Target, a phage protein: MITKESRFRVIGGETASFNIGDVIRPVKFINNKWMIGHNYRQSLPFNELEDGTYECVSDVSGKLLAKIERIK

Starting antibody Fv: VH: QVQLVQSGAEVKKPGASVKVSCKASGYTFTSYNMNWVRQAPGQGLEWIGVINPERDKTWLDQKFKDRVTITVDKSTSTAYMELSSLRSEDTAVYYCARSDKEYYLLDYWGQGTLVTVSS VL: EIVLTQSPATLSLSPGERATLSCRASESLGNFPYSFLNWFQQKPGQPPKLLIHAASTLASGVPSRFSGSGSGTDFTLTISSLEPEDFAVYFCQQRRGSRKTFGGGTKVEIK

The predicted pose of the binder on its target:
């Protein structure tokens, strides 16, 4: 279960907002879904992948912004 | 070399259940995920769901969430899909297809299993 | 849910002709290198076979007469010169998260 205590590491993707190795967290709960990032203003939606990692995909462009793995 | 061999055709009545098997060989079973896709006669392809054998975790299309169970037996390298409460519109060829963990591509497919639901 | 709409439903062509198949997505699928749009070929009585992934990358063993292009919402599969074995149904397929969806297909048939 994902909670505000969950932690994730960025392992891929192409966005200036996150660097590979960054630790990010759920920061905003909107429409029954967590938004993940460093802070409230720098947060993205994310989807679980079939290998247990996650991807952040832009709502507007469909671009892969980050690939992340759960660490906590 | 990679081979996915499915169980034989089934004829069922409405309301029954069917369980289709997919035996994998030629690769490390837990290194890939297993998808189920169906195709009604003369129609397109419909994704049902995927299981990660290593994590023993499934993701299902919402349409099927209440009627489909996908499982694996790692000791026999076999995936199973069980569809319950069968209706005539469930008549289709059911395929297993593996997906990799890098690009999630459906690269190898089973031969298909025809399930016919008739009253 | 992302819907893929393929057109035309049927292409009637002769061997040696160029085939152009369209797939339109209801939401943007991004651009190179992350367009998660794939193409499959299916012959009668056979399972689908992967042809192209990431919109434009040929799968192993696929002849160079096949090519894919597009980004965003509009994608194209091109067969530069049809061979007899190319008369089949072609599906586009996308992935978002773990969920995969297919287009309705384009049947390429001999005129």
């Amino acid at each position: 279960m994902i909670t505000k205590e969950s932690r994730f590491r960025v392992i891929g993707g192409e966005t200036a907002s996150f660097n590979i190795g960054d630790v990010i967290r759920p920061v905003k709960f909107i429409n029954n879904k967590w938004m993940i990032g460093h802070n409230y203003r720098q947060s993205l939606p994310f989807n679980e992948l079939e290998d247990g990692t996650y991807e952040c995909v832009s709502d507007v462009s469909g671009k892969l912004l980050a690939k992340i793995e759960r660490i906590k | 070399q990679v081979q996915l061999v499915q169980s034989g055709a089934e004829v069922k009545k409405p309301g029954a259940s069917v369980k289709v098997s997919c035996k994998a060989s030629g690769y490390t079973f837990t290194s890939y995920n297993m998808n189920w896709v169906r195709q009604a006669p003369g129609q397109g392809l419909e994704w049902i769901g995927v299981i990660n054998p290593e994590r023993d975790k499934t993701w299902l299309d919402q349409k099927f969430k209440d009627r489909v169970t996908i499982t694996v037996d790692k000791s026999t390298s076999t995936a199973y899909m069980e569809l319950s409460s069968l209706r005539s519109e469930d008549t289709a060829v059911y395929y297993c297809a593996r997906s990799d963990k890098e690009y999630y591509l459906l690269d190898y497919w089973g031969q298909g299993t025809l399930v016919t639901v008739s009253s | 849910e992302i819907v893929l709409t393929q057109s035309p439903a049927t292409l009637s062509l002769s061997p040696g002709e160029r085939a152009t198949l369209s797939c339109r997505a209801s939401e943007s699928l991004g651009n190179f290198p992350y367009s998660f749009l794939n193409w499959f070929q299916q012959k009668p009585g056979q399972p689908p076979k992967l042809l192209i992934h990431a919109a434009s990358t040929l799968a192993s063993g696929v002849p160079s007469r096949f090519s894919g292009s597009g980004s965003g919402t509009d994608f194209t599969l091109t067969i530069s010169s049809l061979e007899p074995e190319d008369f089949a149904v072609y599906f586009c397929q996308q992935r978002r998260g773990s969920r995969k969806t297919f287009g309705g297909g384009t049947k390429v048939e001999i005129k």

The site is largely acidic. On the target, Glu48 and Glu55 lie in strands, Glu50 and Asp51 in a loop, and a second loop runs from Asp59 to Leu64. Both antibody chains initially meet Glu50, while light-chain CDR-L1 reaches the second loop. Residues are numbered sequentially along each chain. All structures and binding outcomes here are predictions, with no experiment behind them.

## Heavy-chain 55, light-chain 32

Does changing heavy-chain arginine 55 to lysine and light-chain phenylalanine 32 to tyrosine improve binding? Yes, predicted binding goes up, and this variant becomes the parent sequence. Lys55 keeps arginine's contact with target Gly52 and adds Asp51, whose charge suits it. Neither residue at light-chain 32 makes steady contact, but the edits cannot be credited separately.

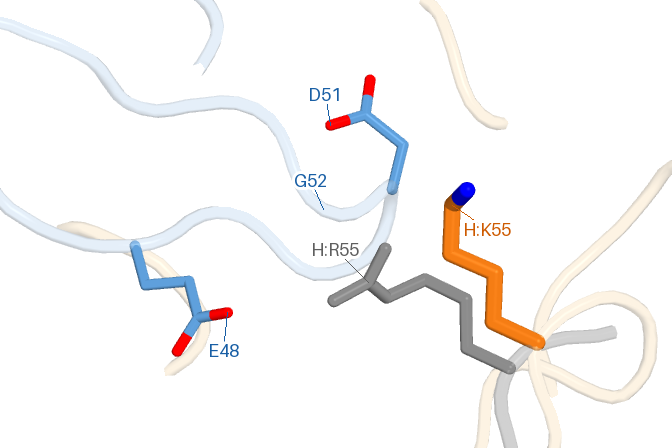
Heavy-chain arginine 55 to lysine near target Glu48, Asp51 and Gly52, with the old side chain gray, the new orange and the target blue. Each close-up shows one of several predicted models, with close polar atoms joined by dashes; the discussion ignores those that don't recur across predictions.

## Heavy-chain 104, light-chain 29, 30 and 98

Does heavy-chain tyrosine 104 to tryptophan, with light-chain leucine 29 to glycine, glycine 30 to leucine and serine 98 to arginine, give better affinity? No, predicted affinity is far poorer, and no reliable complex emerges. Tyr104 hydrogen-bonds to target Asp51 and Lys67, which tryptophan may be unable to copy. The parent's light-chain Gly30 and Ser98 also make backbone bonds that could be disturbed.

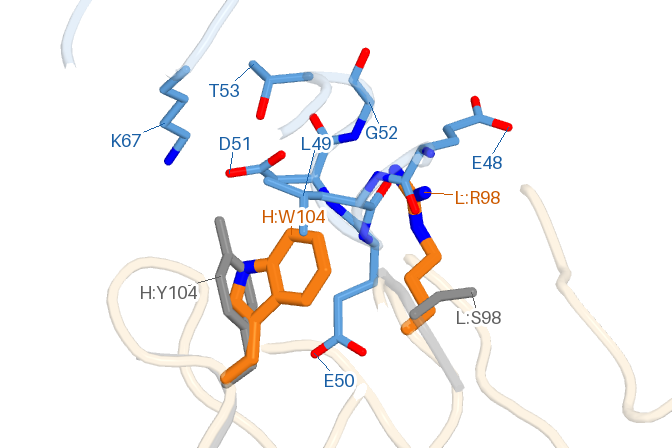
Heavy-chain tyrosine 104 to tryptophan and light-chain serine 98 to arginine, overlaid on the parent pose near target Glu48 through Thr53.

## Heavy-chain 33 and 55

True or false: heavy-chain asparagine 33 to arginine and lysine 55 to threonine weaken binding. True, the variant is predicted to be much weaker, with no dependable pose. Asn33 bonds to both the backbone and side chain of target Glu50, a fit that long arginine may spoil. Threonine also removes a positive charge beside target Asp51.

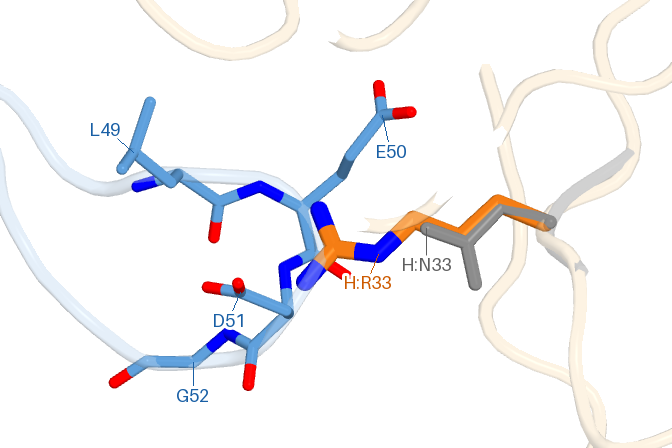
Heavy-chain asparagine 33 to arginine, overlaid on the parent pose near target Glu50 and Asp51.

## Heavy-chain 102, light-chain 28, 98 and 100

Should heavy-chain glutamate 102 to lysine, with light-chain serine 28 to arginine, serine 98 to tyrosine and lysine 100 to arginine, boost binding? Yes, a boost is predicted, and all four carry forward.

Tyr98 keeps serine's backbone bond to target Glu48 and adds ring packing against Glu48, Leu49 and Glu50. Arg100 preserves the salt bridge to Glu50, and position 28 shifts its backbone partner from Ser61 to Val60. Lys102 makes no steady contact, though added positive charge may suit this acidic surface.

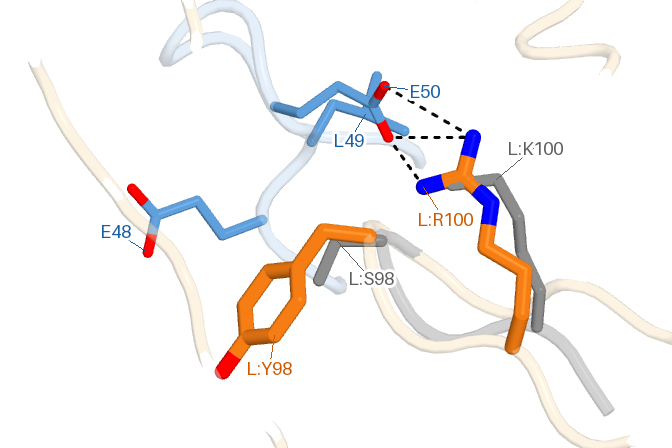
Light-chain serine 98 to tyrosine and lysine 100 to arginine beside target Glu48, Leu49 and Glu50.

## Light-chain 95

Does light-chain arginine 95 to histidine make the antibody bind better? No, modelled binding is far worse, and its placement becomes uncertain. Arg95 forms a salt bridge with target Glu55. Histidine is shorter and mostly neutral, so this lone edit suggests that reach and charge matter here.

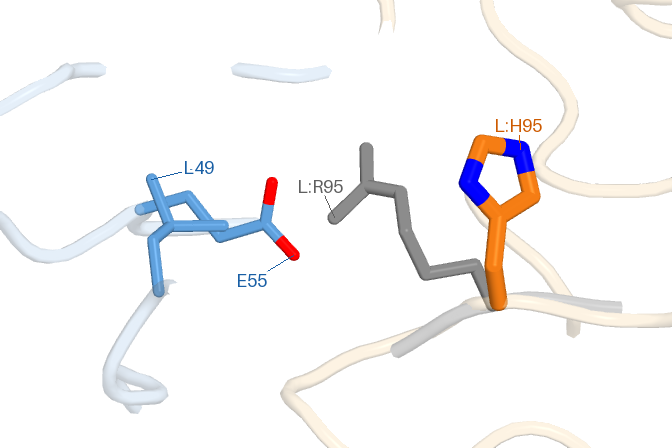
Light-chain arginine 95 to histidine, overlaid on the parent pose near target Leu49 and Glu55.

## Heavy-chain 104, light-chain 36

Is affinity better with heavy-chain tyrosine 104 to glutamine and light-chain phenylalanine 36 to arginine? No, computed affinity is poorer. Gln104 bonds to the backbone of target Glu50 but gives up tyrosine's Leu49 packing and bonds to Asp51 and Lys67. Arg36 gains a salt bridge to target Glu55, while light-chain Gly97 loses its bond to that residue.

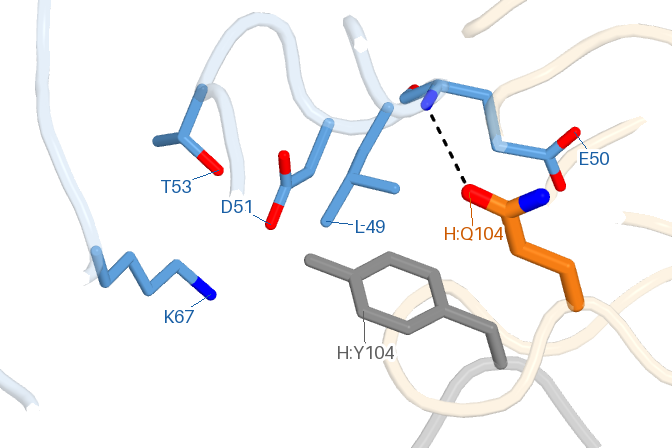
Heavy-chain tyrosine 104 to glutamine near target Leu49, Glu50, Asp51 and Lys67.

## Heavy-chain 101, light-chain 100

True or false: heavy-chain lysine 101 to glutamate and light-chain arginine 100 to histidine make a weaker binder. True, it is predicted to be far weaker and finds no convincing pose. Lys101 only grazes target Asp51, but glutamate there could repel it. Histidine probably cannot sustain Arg100's salt bridge to target Glu50.

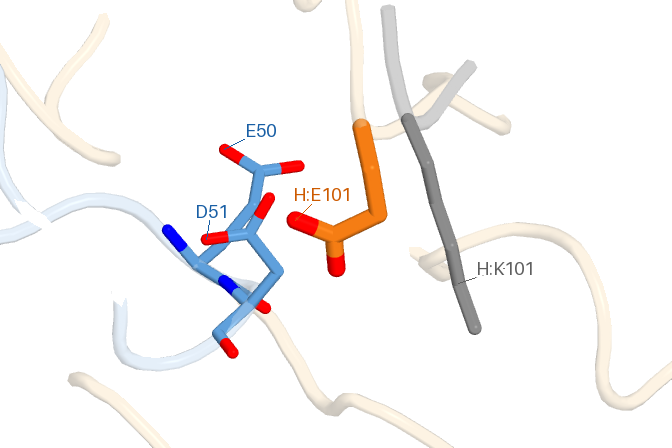
Heavy-chain lysine 101 to glutamate, overlaid on the parent pose near target Glu50 and Asp51.

## Heavy-chain 33 and 50

Should we expect a boost from heavy-chain asparagine 33 to arginine and valine 50 to tyrosine? No, expect a steep decline, with no trustworthy complex. Both original residues rest against target Glu50, so two larger side chains may crowd it out.

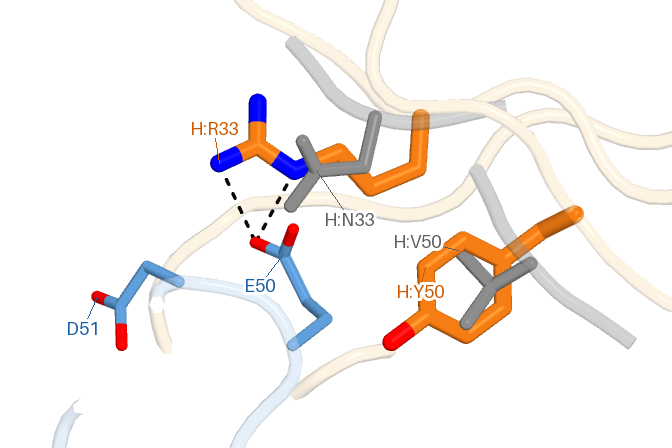
Heavy-chain asparagine 33 to arginine and valine 50 to tyrosine near target Glu50 and Asp51.

## Heavy-chain 52 and 99

Do heavy-chain asparagine 52 to arginine and serine 99 to glycine improve binding? No, the variant is predicted to bind worse. Position 52 trades a bond to the target's Glu50 backbone for one to Asp51's, and glycine lacks the hydroxyl that bonds to Glu50. Heavy-chain Asn33 also keeps only a backbone bond there, so the grip on Glu50 appears looser.

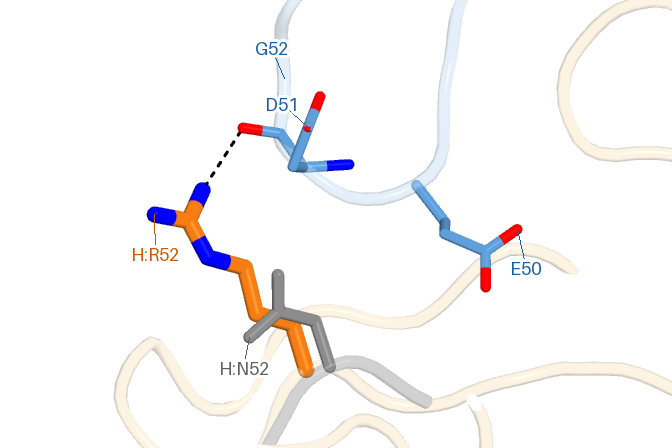
Heavy-chain asparagine 52 to arginine beside target Glu50, Asp51 and Gly52.

## Heavy-chain 35, light-chain 34

Do heavy-chain asparagine 35 to lysine and light-chain tyrosine 34 to asparagine give better affinity? No, modelled affinity is much poorer, and no pose is reliable. Tyr34 lies against target Lys63 and Leu64, a surface that small, polar asparagine would probably cover poorly. Asn35 just brushes target Glu50, and lysine may not fit despite its favorable charge.

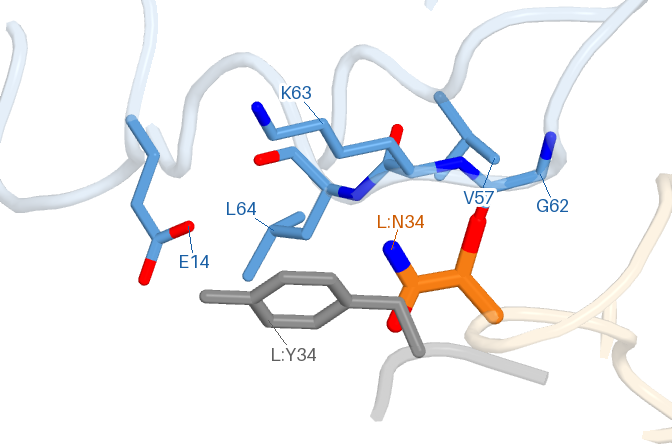
Light-chain tyrosine 34 to asparagine near target Val57, Lys63 and Leu64.

## Light-chain 36

True or false: light-chain phenylalanine 36 to glycine weakens binding. False, predicted binding strengthens, giving a new parent sequence. Phe36 hardly meets target Glu55 and Val57, and glycine makes no steady contact. However, light-chain Tyr32 now settles against target Ser61, Gly62 and Lys63, suggesting that removing the ring lets CDR-L1 rearrange. The gain comes despite lost bonds from heavy-chain Tyr104 to target Asp51 and light-chain Arg28 to target Val60.

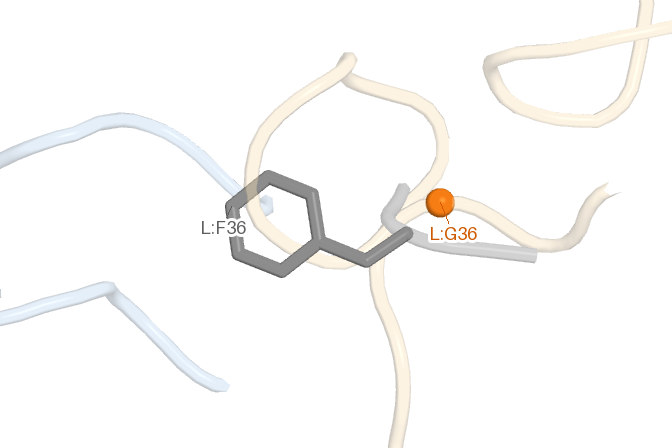
Light-chain phenylalanine 36 to glycine, with the previous binder overlaid on the new pose.

## Heavy-chain 33, light-chain 28, 32 and 100

Is a boost likely from heavy-chain asparagine 33 to arginine, with light-chain arginine 28 to serine, tyrosine 32 to phenylalanine and arginine 100 to lysine? No, a decline is predicted. Arg33 does form a salt bridge with target Glu50 this time, and Lys100 keeps one, but heavy-chain Ser99 and light-chain Tyr98 lose contact with that glutamate. Phe32 touches only Lys63 of the target's second loop, while Ser28 bonds to the Asp59 backbone.

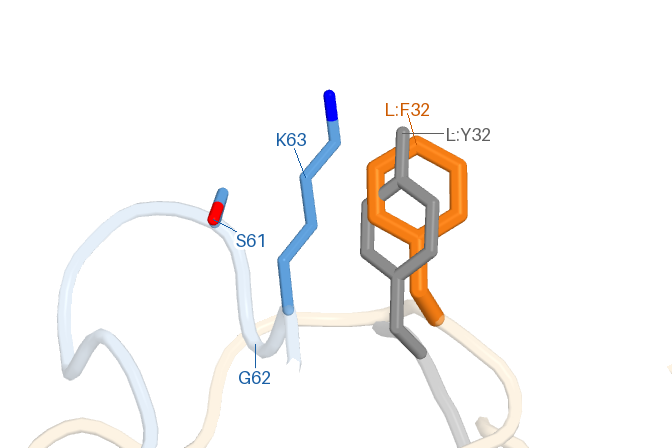
Light-chain tyrosine 32 to phenylalanine beside target Ser61, Gly62 and Lys63.

## Heavy-chain 106, light-chain 98

Does the antibody bind better with heavy-chain leucine 106 to methionine and light-chain tyrosine 98 to serine? No, computed binding is far worse. Ser98 retains the backbone bond to target Glu48 but loses the packing on Glu48 and Glu50. Position 106 makes no steady contact either way, so the missing ring is the likelier cause.

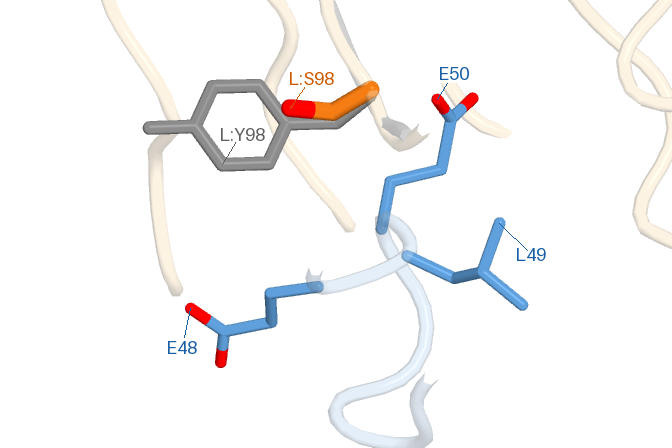
Light-chain tyrosine 98 to serine beside target Glu48, Leu49 and Glu50.

## Heavy-chain 50, light-chain 32

Do heavy-chain valine 50 to alanine and light-chain tyrosine 32 to glutamine beat the parent sequence's affinity? No, predicted affinity is poorer. Gln32 still covers target Ser61 through Lys63. Ala50 falls short of target Glu50, and heavy-chain Asn33 loses its bond there, suggesting that valine helps seat the glutamate.

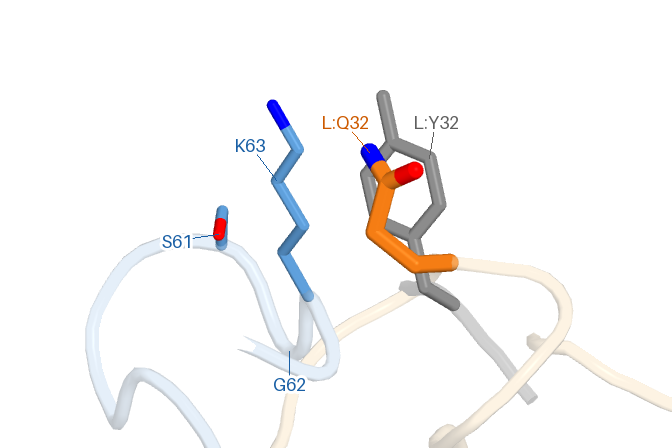
Light-chain tyrosine 32 to glutamine beside target Ser61, Gly62 and Lys63.

## Heavy-chain 104, light-chain 28

True or false: heavy-chain tyrosine 104 to threonine and light-chain arginine 28 to serine weaken binding. True, modelled binding is much weaker. Thr104 touches target Glu50 but misses Leu49, as glutamine did. Position 28 moves from target Asp59 to Ser61, and light-chain Tyr32 and Tyr34 each lose some packing, which new hydrogen bonds apparently fail to offset.

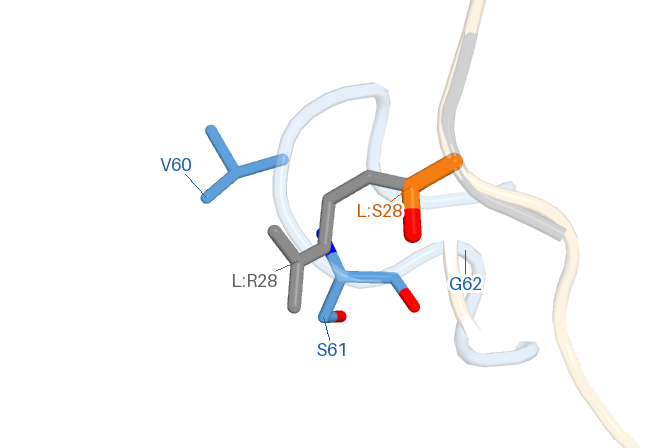
Light-chain arginine 28 to serine near target Val60, Ser61 and Gly62, with the parent overlaid on the new pose.

## Light-chain 96 and 97

Should light-chain arginine 96 to tyrosine and glycine 97 to serine boost binding? No, a large decline is expected. Both new residues touch target Asn47, but Gly97's backbone bond to Glu55 gives way to one with the Glu48 backbone. That loss and the missing positive charge may matter, though the contacts do not fully explain the drop.

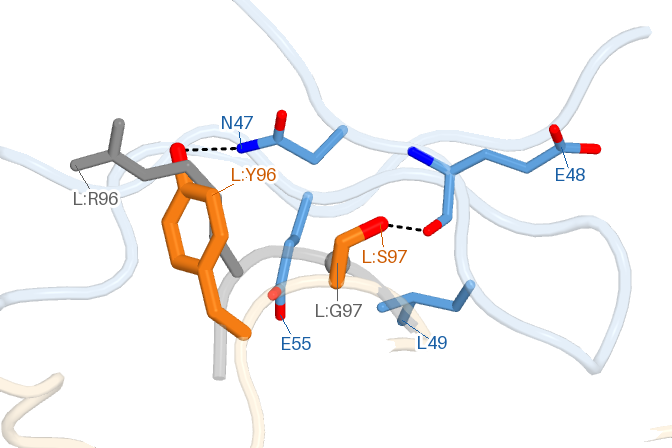
Light-chain arginine 96 to tyrosine and glycine 97 to serine near target Asn47, Glu48 and Glu55.

## Light-chain 29, 30, 32 and 35

Does binding improve with light-chain leucine 29 to arginine, glycine 30 to serine, tyrosine 32 to asparagine and serine 35 to tyrosine? No, predicted binding is worse. Tyr35 gains contacts with target Asn47, Glu55 and Val57, but Asn32 keeps only Gly62, and positions 29 and 30 contribute little. Heavy-chain Lys57 also loses its salt bridge to target Glu48.

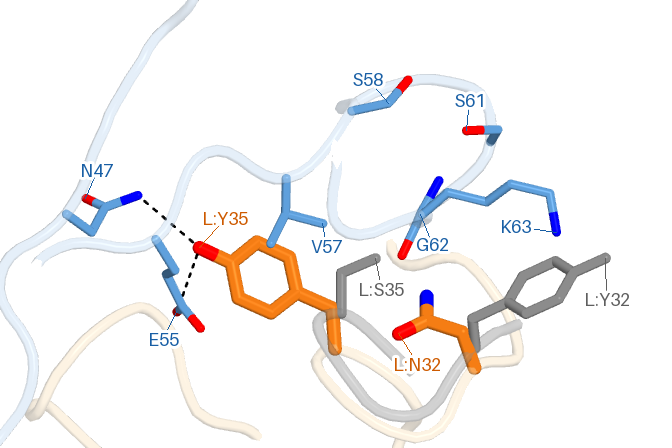
Light-chain tyrosine 32 to asparagine and serine 35 to tyrosine near target Asn47, Glu55, Val57 and Gly62.

## What the target asks of a binder

The best design is the light-chain Gly36 variant, which also carries heavy-chain Lys55 and Lys102 and light-chain Arg28, Tyr32, Tyr98 and Arg100. Its modelled interface is confident, and it is predicted to bind far better than the start.

Its sequence: VH: QVQLVQSGAEVKKPGASVKVSCKASGYTFTSYNMNWVRQAPGQGLEWIGVINPEKDKTWLDQKFKDRVTITVDKSTSTAYMELSSLRSEDTAVYYCARSDKKYYLLDYWGQGTLVTVSS VL: EIVLTQSPATLSLSPGERATLSCRASERLGNYPYSGLNWFQQKPGQPPKLLIHAASTLASGVPSRFSGSGSGTDFTLTISSLEPEDFAVYFCQQRRGYRRTFGGGTKVEIK

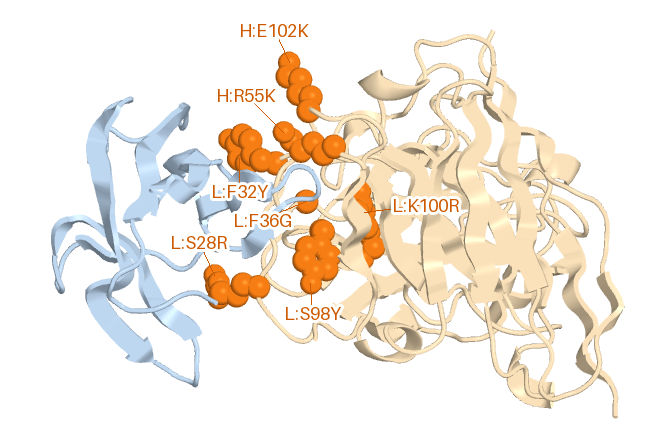
The final complex, target pale blue and binder pale orange, with side chains changed from the start as orange spheres.

The predictions favor a close fit around target Glu50: small hydrogen-bonding residues at heavy-chain 33, 52 and 99, valine at heavy-chain 50, and a long positive side chain at light-chain 100. They keep heavy-chain Lys57 and Trp59 on target Glu48, and light-chain Arg95 and Gly97 on target Glu55. Tyrosines at heavy-chain 104 and light-chain 98 pack on the target's Glu48 to Glu50 stretch, while light-chain Tyr32 and Tyr34 cover the second loop, apparently helped by glycine at light-chain 36.

Variants that enlarge the small residues around Glu50, replace these tyrosines or swap the salt-bridging arginines for histidine all fare worse in the predictions, although most carry several edits. A new salt bridge or hydrogen bond is no sure gain when it displaces existing contacts.